Designing a minibinder against sporulation protein YqfC

The target is YqfC, a sporulation protein from Clostridia; the sequence used may be a single domain of it. Its binding site is a largely hydrophobic surface of strands and loops.

Target sequence: MEEKFQRGKEKILNKLDLPSDISLDLPKIIVIGNREITIENHKGIIFFETNMVKINSRVGAIIISGENFEILFIAETSITISGLFKGISYEKE

Starting binder, 89 residues: DELERLVREFREVVELIEASDEPIPRERRRRLFGLALAVFMREAEHLREQGRVPPEVRRARWAILAELWGLERRLRRERRARAAARAAQ

In silico complex, binder last:
């Protein structure tokens, strides 16, 4: 338990301590058909409902709309969602 | 108080998962990720409202991430297996 925590913490903290990697600062959104969405490099999950997900990022909040959303996978800066994808928009910063 | 409860419940779900080699039931996966999400949203709320995260919230977040890290290979493998099963239908 503690070794797993320490190893994961070290990898994550190293990324947080290296602001020079621009690709880590920008959100990457991967859409597969209309049924699966992955967001990488996000800065936090603000809101998750079955019809709407709001995620913080360097470029402002990202709003994903749809139906029957379910989390398939979640990690520190990555989330994968299944469901019926309808739209994506950005909230003004 | 509530934060400690969320982390405790999350660890209890992890223990149930680790106690079995059977595929993780959908209800258990939903509970696992739901508890993790609750902690992450609490961190995001503090950042939005106060511009910083209290130490206890940050520690809870790292506790959740450490457990997810330990389960990552299994969670990814089972997700791929479910996707393959759906494609074969």
């Amino acid at each position: 338990m503690e070794e797993k925590f320490q190893r994961g913490k070290e990898k994550i903290l190293n990324k947080l301590d290296l602001p020079s990697d621009i690709s880590l600062d920008l959100p990457k959104i991967i859409v597969i058909g209309n049924r699966e969405i992955t967001i990488e490099n996000h800065k936090g999950i603000i809101f998750f409902e079955t019809n709407m997900v709001k995620i913080n990022s360097r470029v402002g909040a990202i709003i994903i709309s749809g139906e029957n959303f379910e989390i398939l996978f979640i990690a520190e800066t990555s989330i994968t969602i299944s469901g019926l994808f309808k739209g994506i928009s950005y909230e003004k910063e | 108080d509530e934060l400690e409860r969320l982390v405790r419940e999350f660890r209890e779900v992890v223990e149930l998962i680790e106690a079995s080699d059977e595929p993780i039931p959908r209800e258990r996966r939903r509970r696992l990720f739901g508890l993790a999400l609750a902690v992450f949203m609490r961190e995001a709320e503090h950042l939005r409202e106060q511009g910083r995260v209290p130490p206890e919230v940050r520690r809870a977040r790292w506790a959740i991430l450490a457990e997810l890290w330990g389960l990552e290979r299994r969670l990814r493998r089972e997700r791929r297996a479910r996707a393959a099963a759906r494609a074969a239908q």

The site centres on target Lys43 to Phe48 and Glu70 to Glu76, which face the binder's second and third helices. Structures and effects on binding all come from a structure prediction model, so they are plausible guesses rather than measurements. Each design makes replacements in the parent sequence, the best binder so far, which changes only where stated.

1. Problem: Binder Phe33, in helix 2, lies against target Ile71, Leu72, Phe73 and Ile74. What does Phe33→Glu do? Solution: It is predicted to diminish binding. No reliable pose emerges, but a charged carboxylate probably suits this hydrophobic stretch poorly.

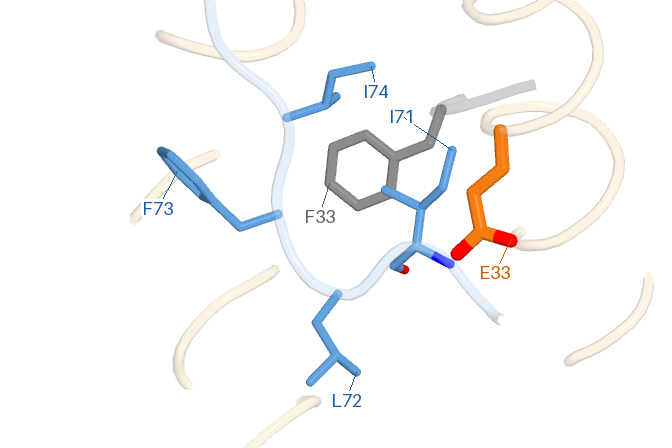
Phe33→Glu by target Ile71 to Ile74, with the old side chain gray, the new one orange and target residues blue. Throughout, dashed lines are the polar contacts of just the one model drawn; some don't hold up in repeat predictions, and the text doesn't count them.

2. Problem: Binder Arg30, in helix 2, only grazes target Glu70. What follows from Arg30→Lys? Solution: Predicted binding is about the same, and the parent sequence stays. The binder's placement is uncertain; keeping a positive charge at a marginal contact may simply change little.

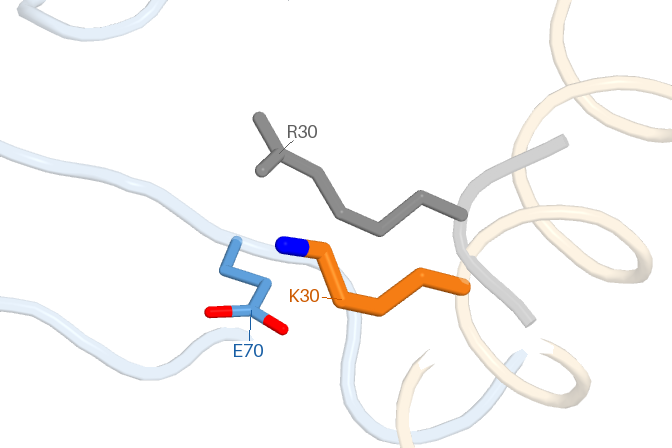
Arg30→Lys beside target Glu70.

3. Problem: Binder Phe33 covers target Ile71 to Ile74, while Leu68, in helix 3, brushes target Ile74. How does Phe33→Asp/Leu68→Tyr fare? Solution: This design is expected to be a weaker binder. It cannot be placed with confidence. An acid facing hydrophobic residues is again suspect, though the tyrosine may contribute.

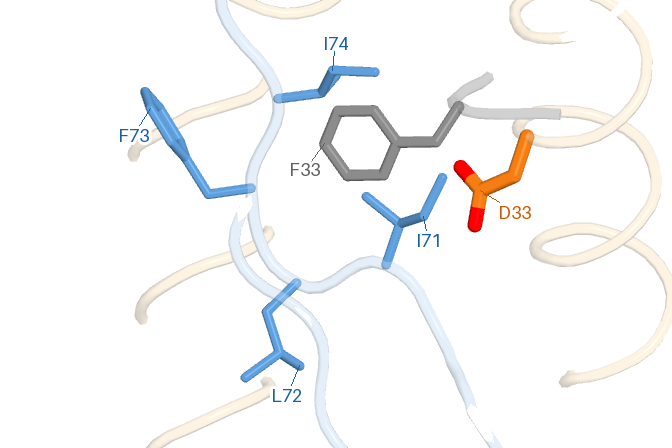
Phe33→Asp beside target Ile71 to Ile74.

4. Problem: Binder Leu37, in helix 2, touches target Ile45, Phe48 and Ile71, and Trp62, in helix 3, touches target Phe5. What about Leu37→Arg/Trp62→Val? Solution: The pair is predicted to diminish binding. There is no dependable pose to inspect. Burying arginine among nonpolar residues could be costly, but neither replacement is tested alone.

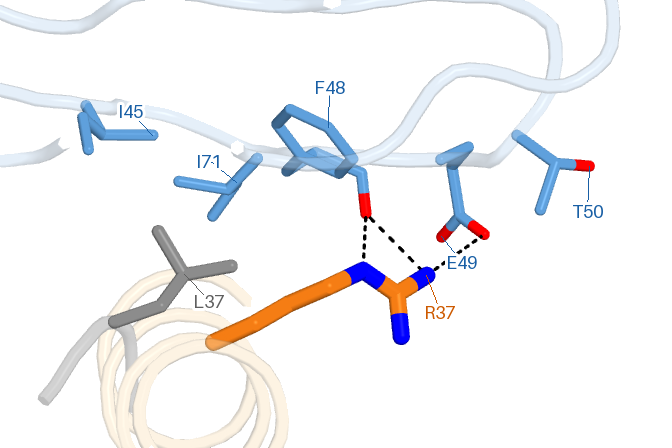
Leu37→Arg with target Ile45, Phe48 and Ile71.

5. Problem: Binder Ala44, in helix 2, scarcely reaches target Ile45. What does Ala44→Thr do? Solution: It is predicted to boost binding greatly, and this design becomes the parent sequence. The pose shifts, and the threonine nestles against target Gly44, Ile45 and Ile46, hydrogen bonding to the Ile45 backbone. Binder Arg48 also gains contact with target Ile46. Threonine probably suits this loop by offering both a hydroxyl for the backbone and a methyl for packing.

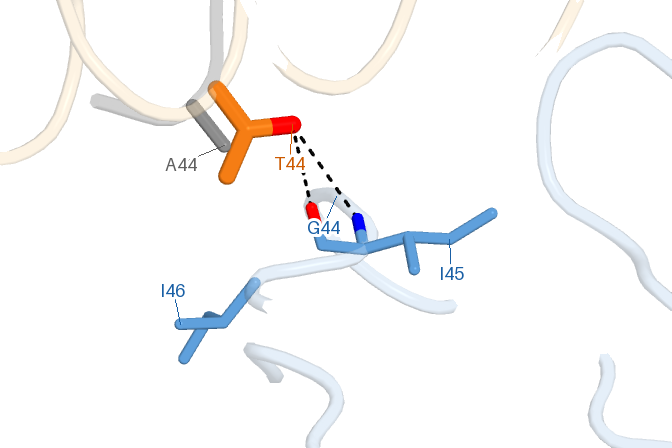
Ala44→Thr with target Gly44, Ile45 and Ile46.

6. Problem: In helix 2, binder Leu37 meets target Ile45, Phe48 and Ile71, and binder Met41 meets target Ile45 and Phe47. How does Leu37→Val/Met41→Ile compare? Solution: A stronger binder is expected, and both replacements are carried forward. The valine trades target Phe48 for Ile74, and the isoleucine adds target Ile46. Binder Phe40 now reaches target Ile45, and binder Leu65 reaches target Ala75. Together, the compact branched side chains may let the helices settle more snugly.

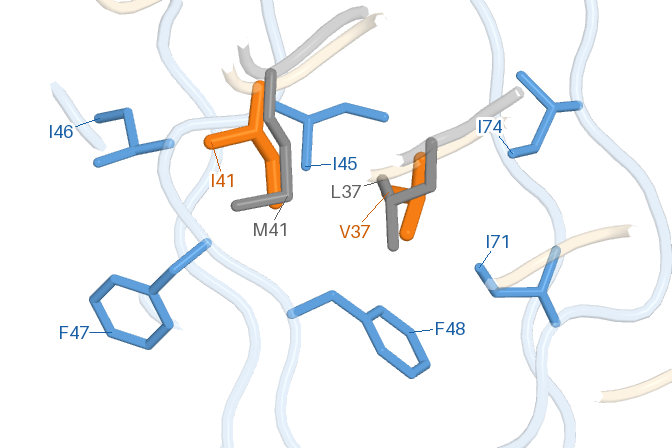
Leu37→Val/Met41→Ile with target Ile45 to Phe48, Ile71 and Ile74.

7. Problem: Binder Ile41 rests on target Ile45, Ile46 and Phe47. What happens with Ile41→Lys? Solution: This is predicted to diminish binding sharply. The lysine finds no lasting partner and the pose shifts. Binder Val37 leaves target Ile71, and binder Arg30 loses a salt bridge it makes with target Glu70 in the parent sequence. The patch appears to need a nonpolar side chain here.

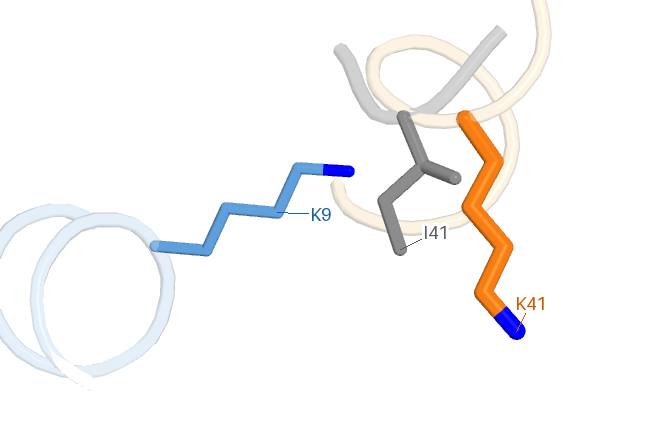
Ile41→Lys with target Lys9, the old binder laid onto the new pose.

8. Problem: Binder Phe33 covers target Ile71 to Ile74, binder Thr44 holds target Gly44 to Ile46, and binder Leu68 touches target Phe73 and Ile74. What does Phe33→Trp/Thr44→Gln/Leu68→Met give? Solution: The design is expected to be a much weaker binder. The tryptophan hydrogen bonds to the target's Leu72 backbone, and the glutamine to its Lys43 backbone and Asn56, while the methionine trades target Phe73 for Ala75. However, the bond to target Ile45 disappears, and binder Phe40, Arg48 and Leu65 each lose packing. Bulkier side chains may unseat the helices despite the new bonds.

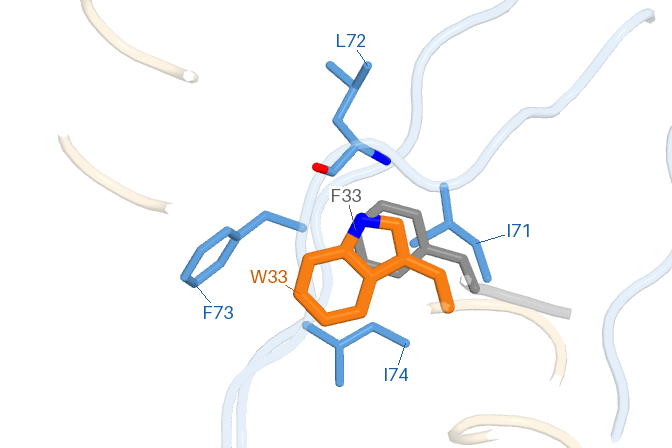
Phe33→Trp beside target Ile71 to Ile74.

9. Problem: Binder Phe33 sits on target Ile71 to Ile74, and Arg48, further along helix 2, on target Ile46. What about Phe33→Tyr/Arg48→Trp? Solution: A far weaker binder is expected. No trustworthy pose results. The added hydroxyl or the broad indole might fit poorly, but their effects cannot be separated.

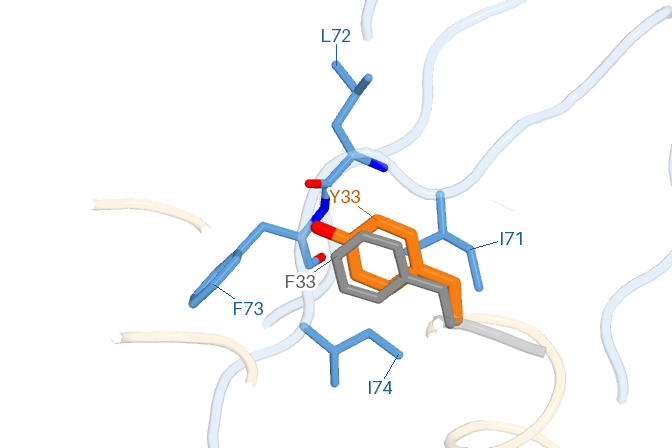
Phe33→Tyr with target Ile71 to Ile74, the variant laid onto the earlier design's pose.

10. Problem: Binder Phe40, in helix 2, spans target Ile45 and Ile74. What does Phe40→Val do? Solution: The replacement is predicted to diminish binding. Valine keeps target Ile45 but loses Ile74, so it is probably too short to bridge the two segments of the site.

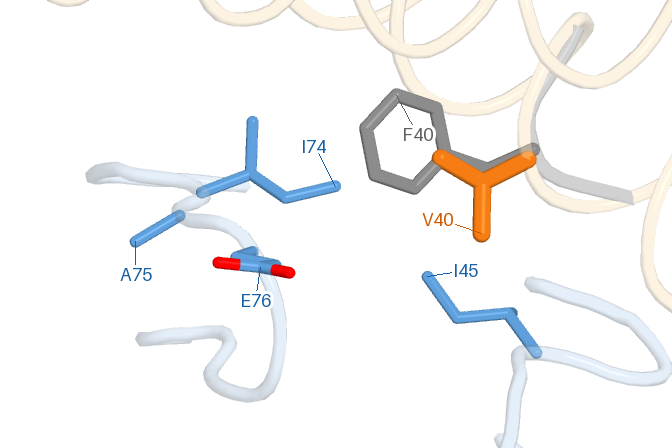
Phe40→Val with target Ile45 and Ile74 to Glu76.

11. Problem: Binder Leu68 leans on target Phe73 and Ile74. How does Leu68→Arg fare? Solution: It is predicted to diminish binding greatly. The pose is too uncertain to read, but a long, charged side chain is likely a poor partner for these nonpolar residues.

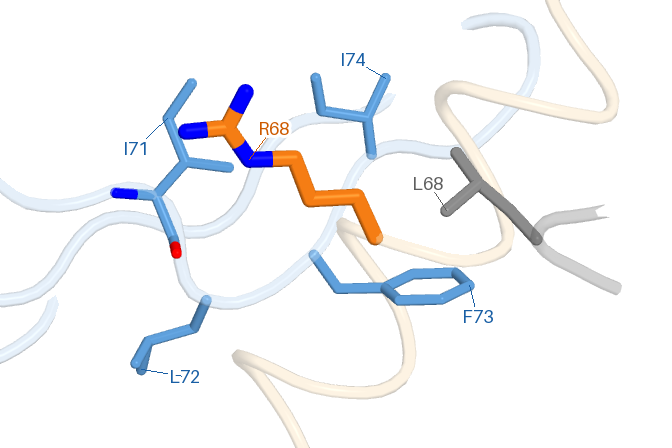
Leu68→Arg with target Ile71 to Ile74, the variant laid onto the earlier design's pose.

12. Problem: Binder Thr44 contacts target Gly44 to Ile46 and bonds to the Ile45 backbone. What does Thr44→Gln do alone? Solution: The result is expected to be a weaker binder. Glutamine still touches the loop but bonds instead to the target's Lys43 backbone and Asn56. The pose shifts: binder Arg61 gains a salt bridge with target Glu76, while binder Arg48 and Leu65 lose target Ile46 and Ala75, respectively. The shorter threonine seems to seat the binder better.

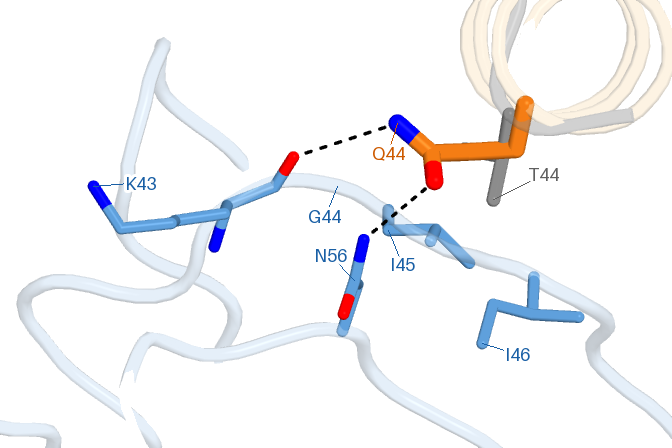
Thr44→Gln with target Lys43 to Ile46 and Asn56, the old binder laid onto the new pose.

13. Problem: Binder Phe33 contacts target Ile71 to Ile74, and binder Ile41 contacts target Ile45 to Phe47. What follows from Phe33→Glu/Ile41→Lys? Solution: Together they are predicted to diminish binding severely. No credible pose is found. Each replacement is also unfavorable alone, presumably because it puts charge against a hydrophobic patch.

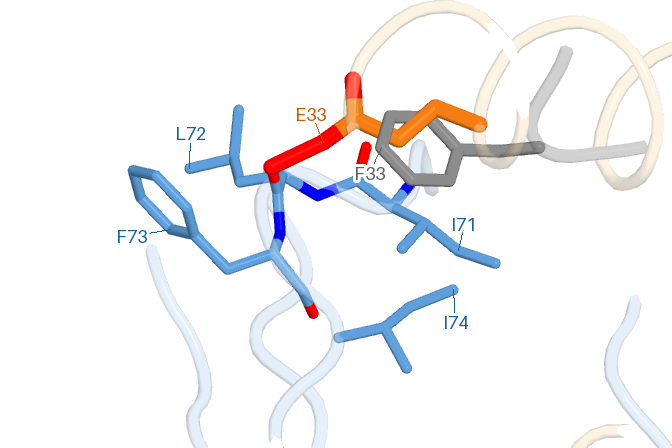
Phe33→Glu beside target Ile71 to Ile74.

14. Problem: Binder Phe40 lies across target Ile45 and Ile74. What does Phe40→His do? Solution: It is predicted to boost binding and enters the parent sequence. Histidine touches the same residues, so the contacts do not explain the gain. Its ring may keep the reach that valine lacks while offering polarity near the target backbone.

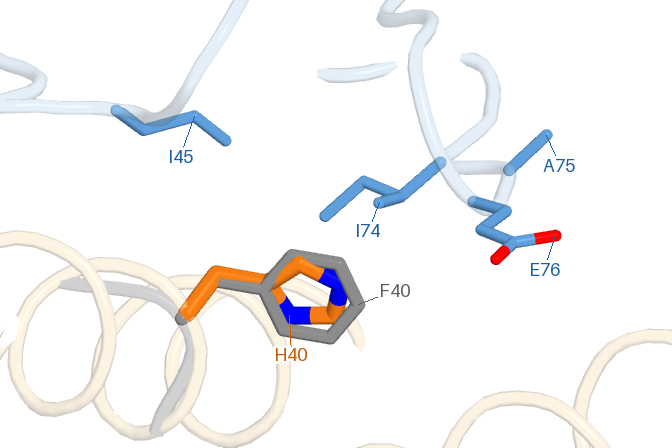
Phe40→His with target Ile45 and Ile74 to Glu76.

15. Problem: In helix 3, binder Arg61 hydrogen bonds to the target's Glu76 backbone, while binder Leu68 and Arg79 touch target Phe73 and Leu72, respectively. How does Arg61→Lys/Leu68→Val/Arg79→Glu compare? Solution: A much weaker binder is expected. The valine keeps target Phe73, and binder His40 gains a bond to the target's Ala75 backbone, but the lysine and glutamate only skim their partners. A looser hold along helix 3 may be responsible.

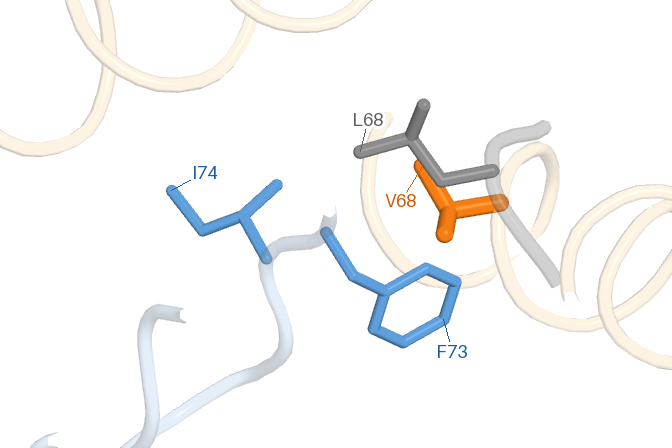
Leu68→Val with target Phe73 and Ile74.

16. Problem: Binder Arg61 bonds to the target's Glu76 backbone, while Trp62 and Trp69, also in helix 3, have no persistent target contact in the parent sequence. What about Arg61→Lys/Trp62→Glu/Trp69→Ala? Solution: This is expected to be a stronger binder, and all three replacements are kept. The lysine hardly reaches target Glu76 and the other two still lack stable partners, so contacts offer no explanation. The result does suggest that the lysine alone does not account for design 15.

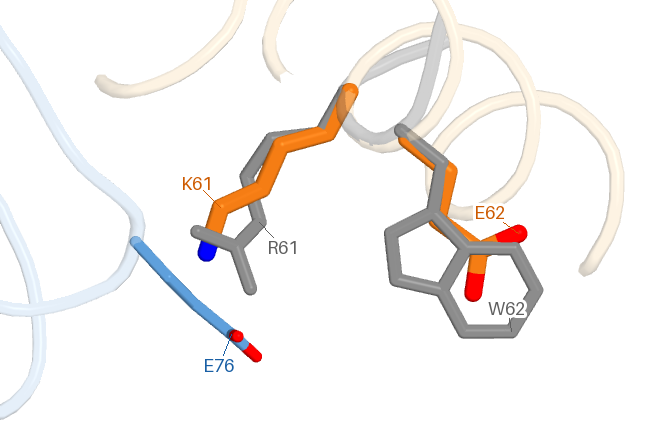
Arg61→Lys/Trp62→Glu with target Glu76.

17. Problem: In helix 3, binder Leu65 touches target Ala75 and Glu76, and binder Glu72 and Leu75 touch target Phe73. What does Leu65→Asn/Glu72→Tyr/Leu75→Trp do? Solution: The combination is predicted to diminish binding greatly. Both aromatics meet target Phe73, and the tryptophan also contacts target Leu72 and bonds to its backbone. Yet the asparagine merely brushes its partners, and binder Arg79 loses target Leu72. Lost packing or crowding may outweigh the additions.

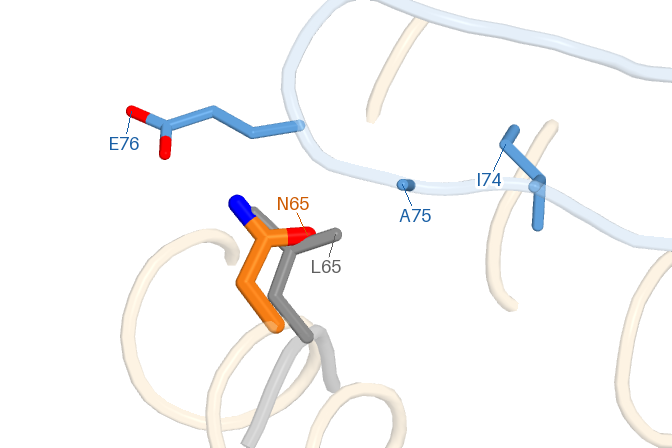
Leu65→Asn with target Ile74, Ala75 and Glu76.

18. Problem: Binder Ala36 and Leu47, in helix 2, graze target Ile74 and Lys43, respectively, and binder Leu68 rests on target Phe73. How does Ala36→Phe/Leu47→Phe/Leu68→Phe fare? Solution: It is expected to be a far weaker binder. Binder Phe36 reaches target Ile74 and Ala75, binder Phe47 has no stable partner, and binder Phe68 keeps target Phe73. Helix 3 contacts rearrange: its Arg76 gains target Phe73 as its Glu72 loses it, its Leu65 loses target Ala75, and its Arg79 trades target Leu72 for a salt bridge with target Glu36. The added rings may together crowd the interface.

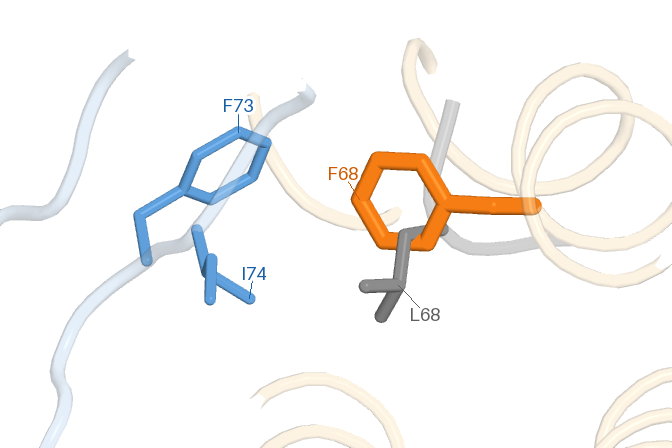
Leu68→Phe with target Phe73 and Ile74.

The best overall is design 16, which is expected to be a much stronger binder than the start and has a confidently predicted interface. It carries Leu37→Val/Phe40→His/Met41→Ile/Ala44→Thr/Arg61→Lys/Trp62→Glu/Trp69→Ala.

Final sequence: DELERLVREFREVVELIEASDEPIPRERRRRLFGLAVAVHIRETEHLREQGRVPPEVRRAKEAILAELAGLERRLRRERRARAAARAAQ

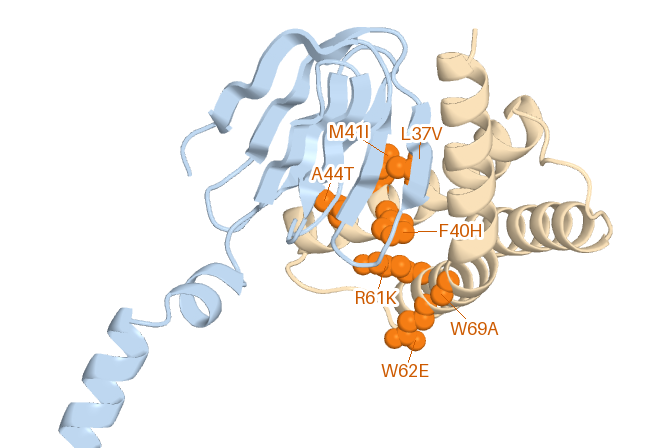
The final complex, with the target pale blue, the binder pale orange and side chains that differ from the start as orange spheres.

The predictions favor a binder whose helix 2 bridges the target's two hydrophobic segments. Binder Phe33 covers target Ile71 to Ile74, the branched pair of binder Val37 and Ile41 fits around target Ile45, and a ring at binder position 40, preferably histidine, spans target Ile45 and Ile74. The largest predicted gain comes from binder Thr44, a short polar residue that bonds to the target's Ile45 backbone. At the edges, binder Arg26 pairs with target Glu70, and binder Arg48 rests on target Ile46.

On helix 3, the favored design keeps binder Leu65 against target Ala75 and Glu76, binder Leu68, Glu72 and Leu75 around target Phe73, and binder Arg79 on target Leu72; it needs no tryptophan at 62 or 69. The predictions argue against the charges tried at binder positions 33, 41 and 68, a short side chain at 40, a longer one at 44, and several bulky replacements at once, even when these bring new hydrogen bonds or salt bridges.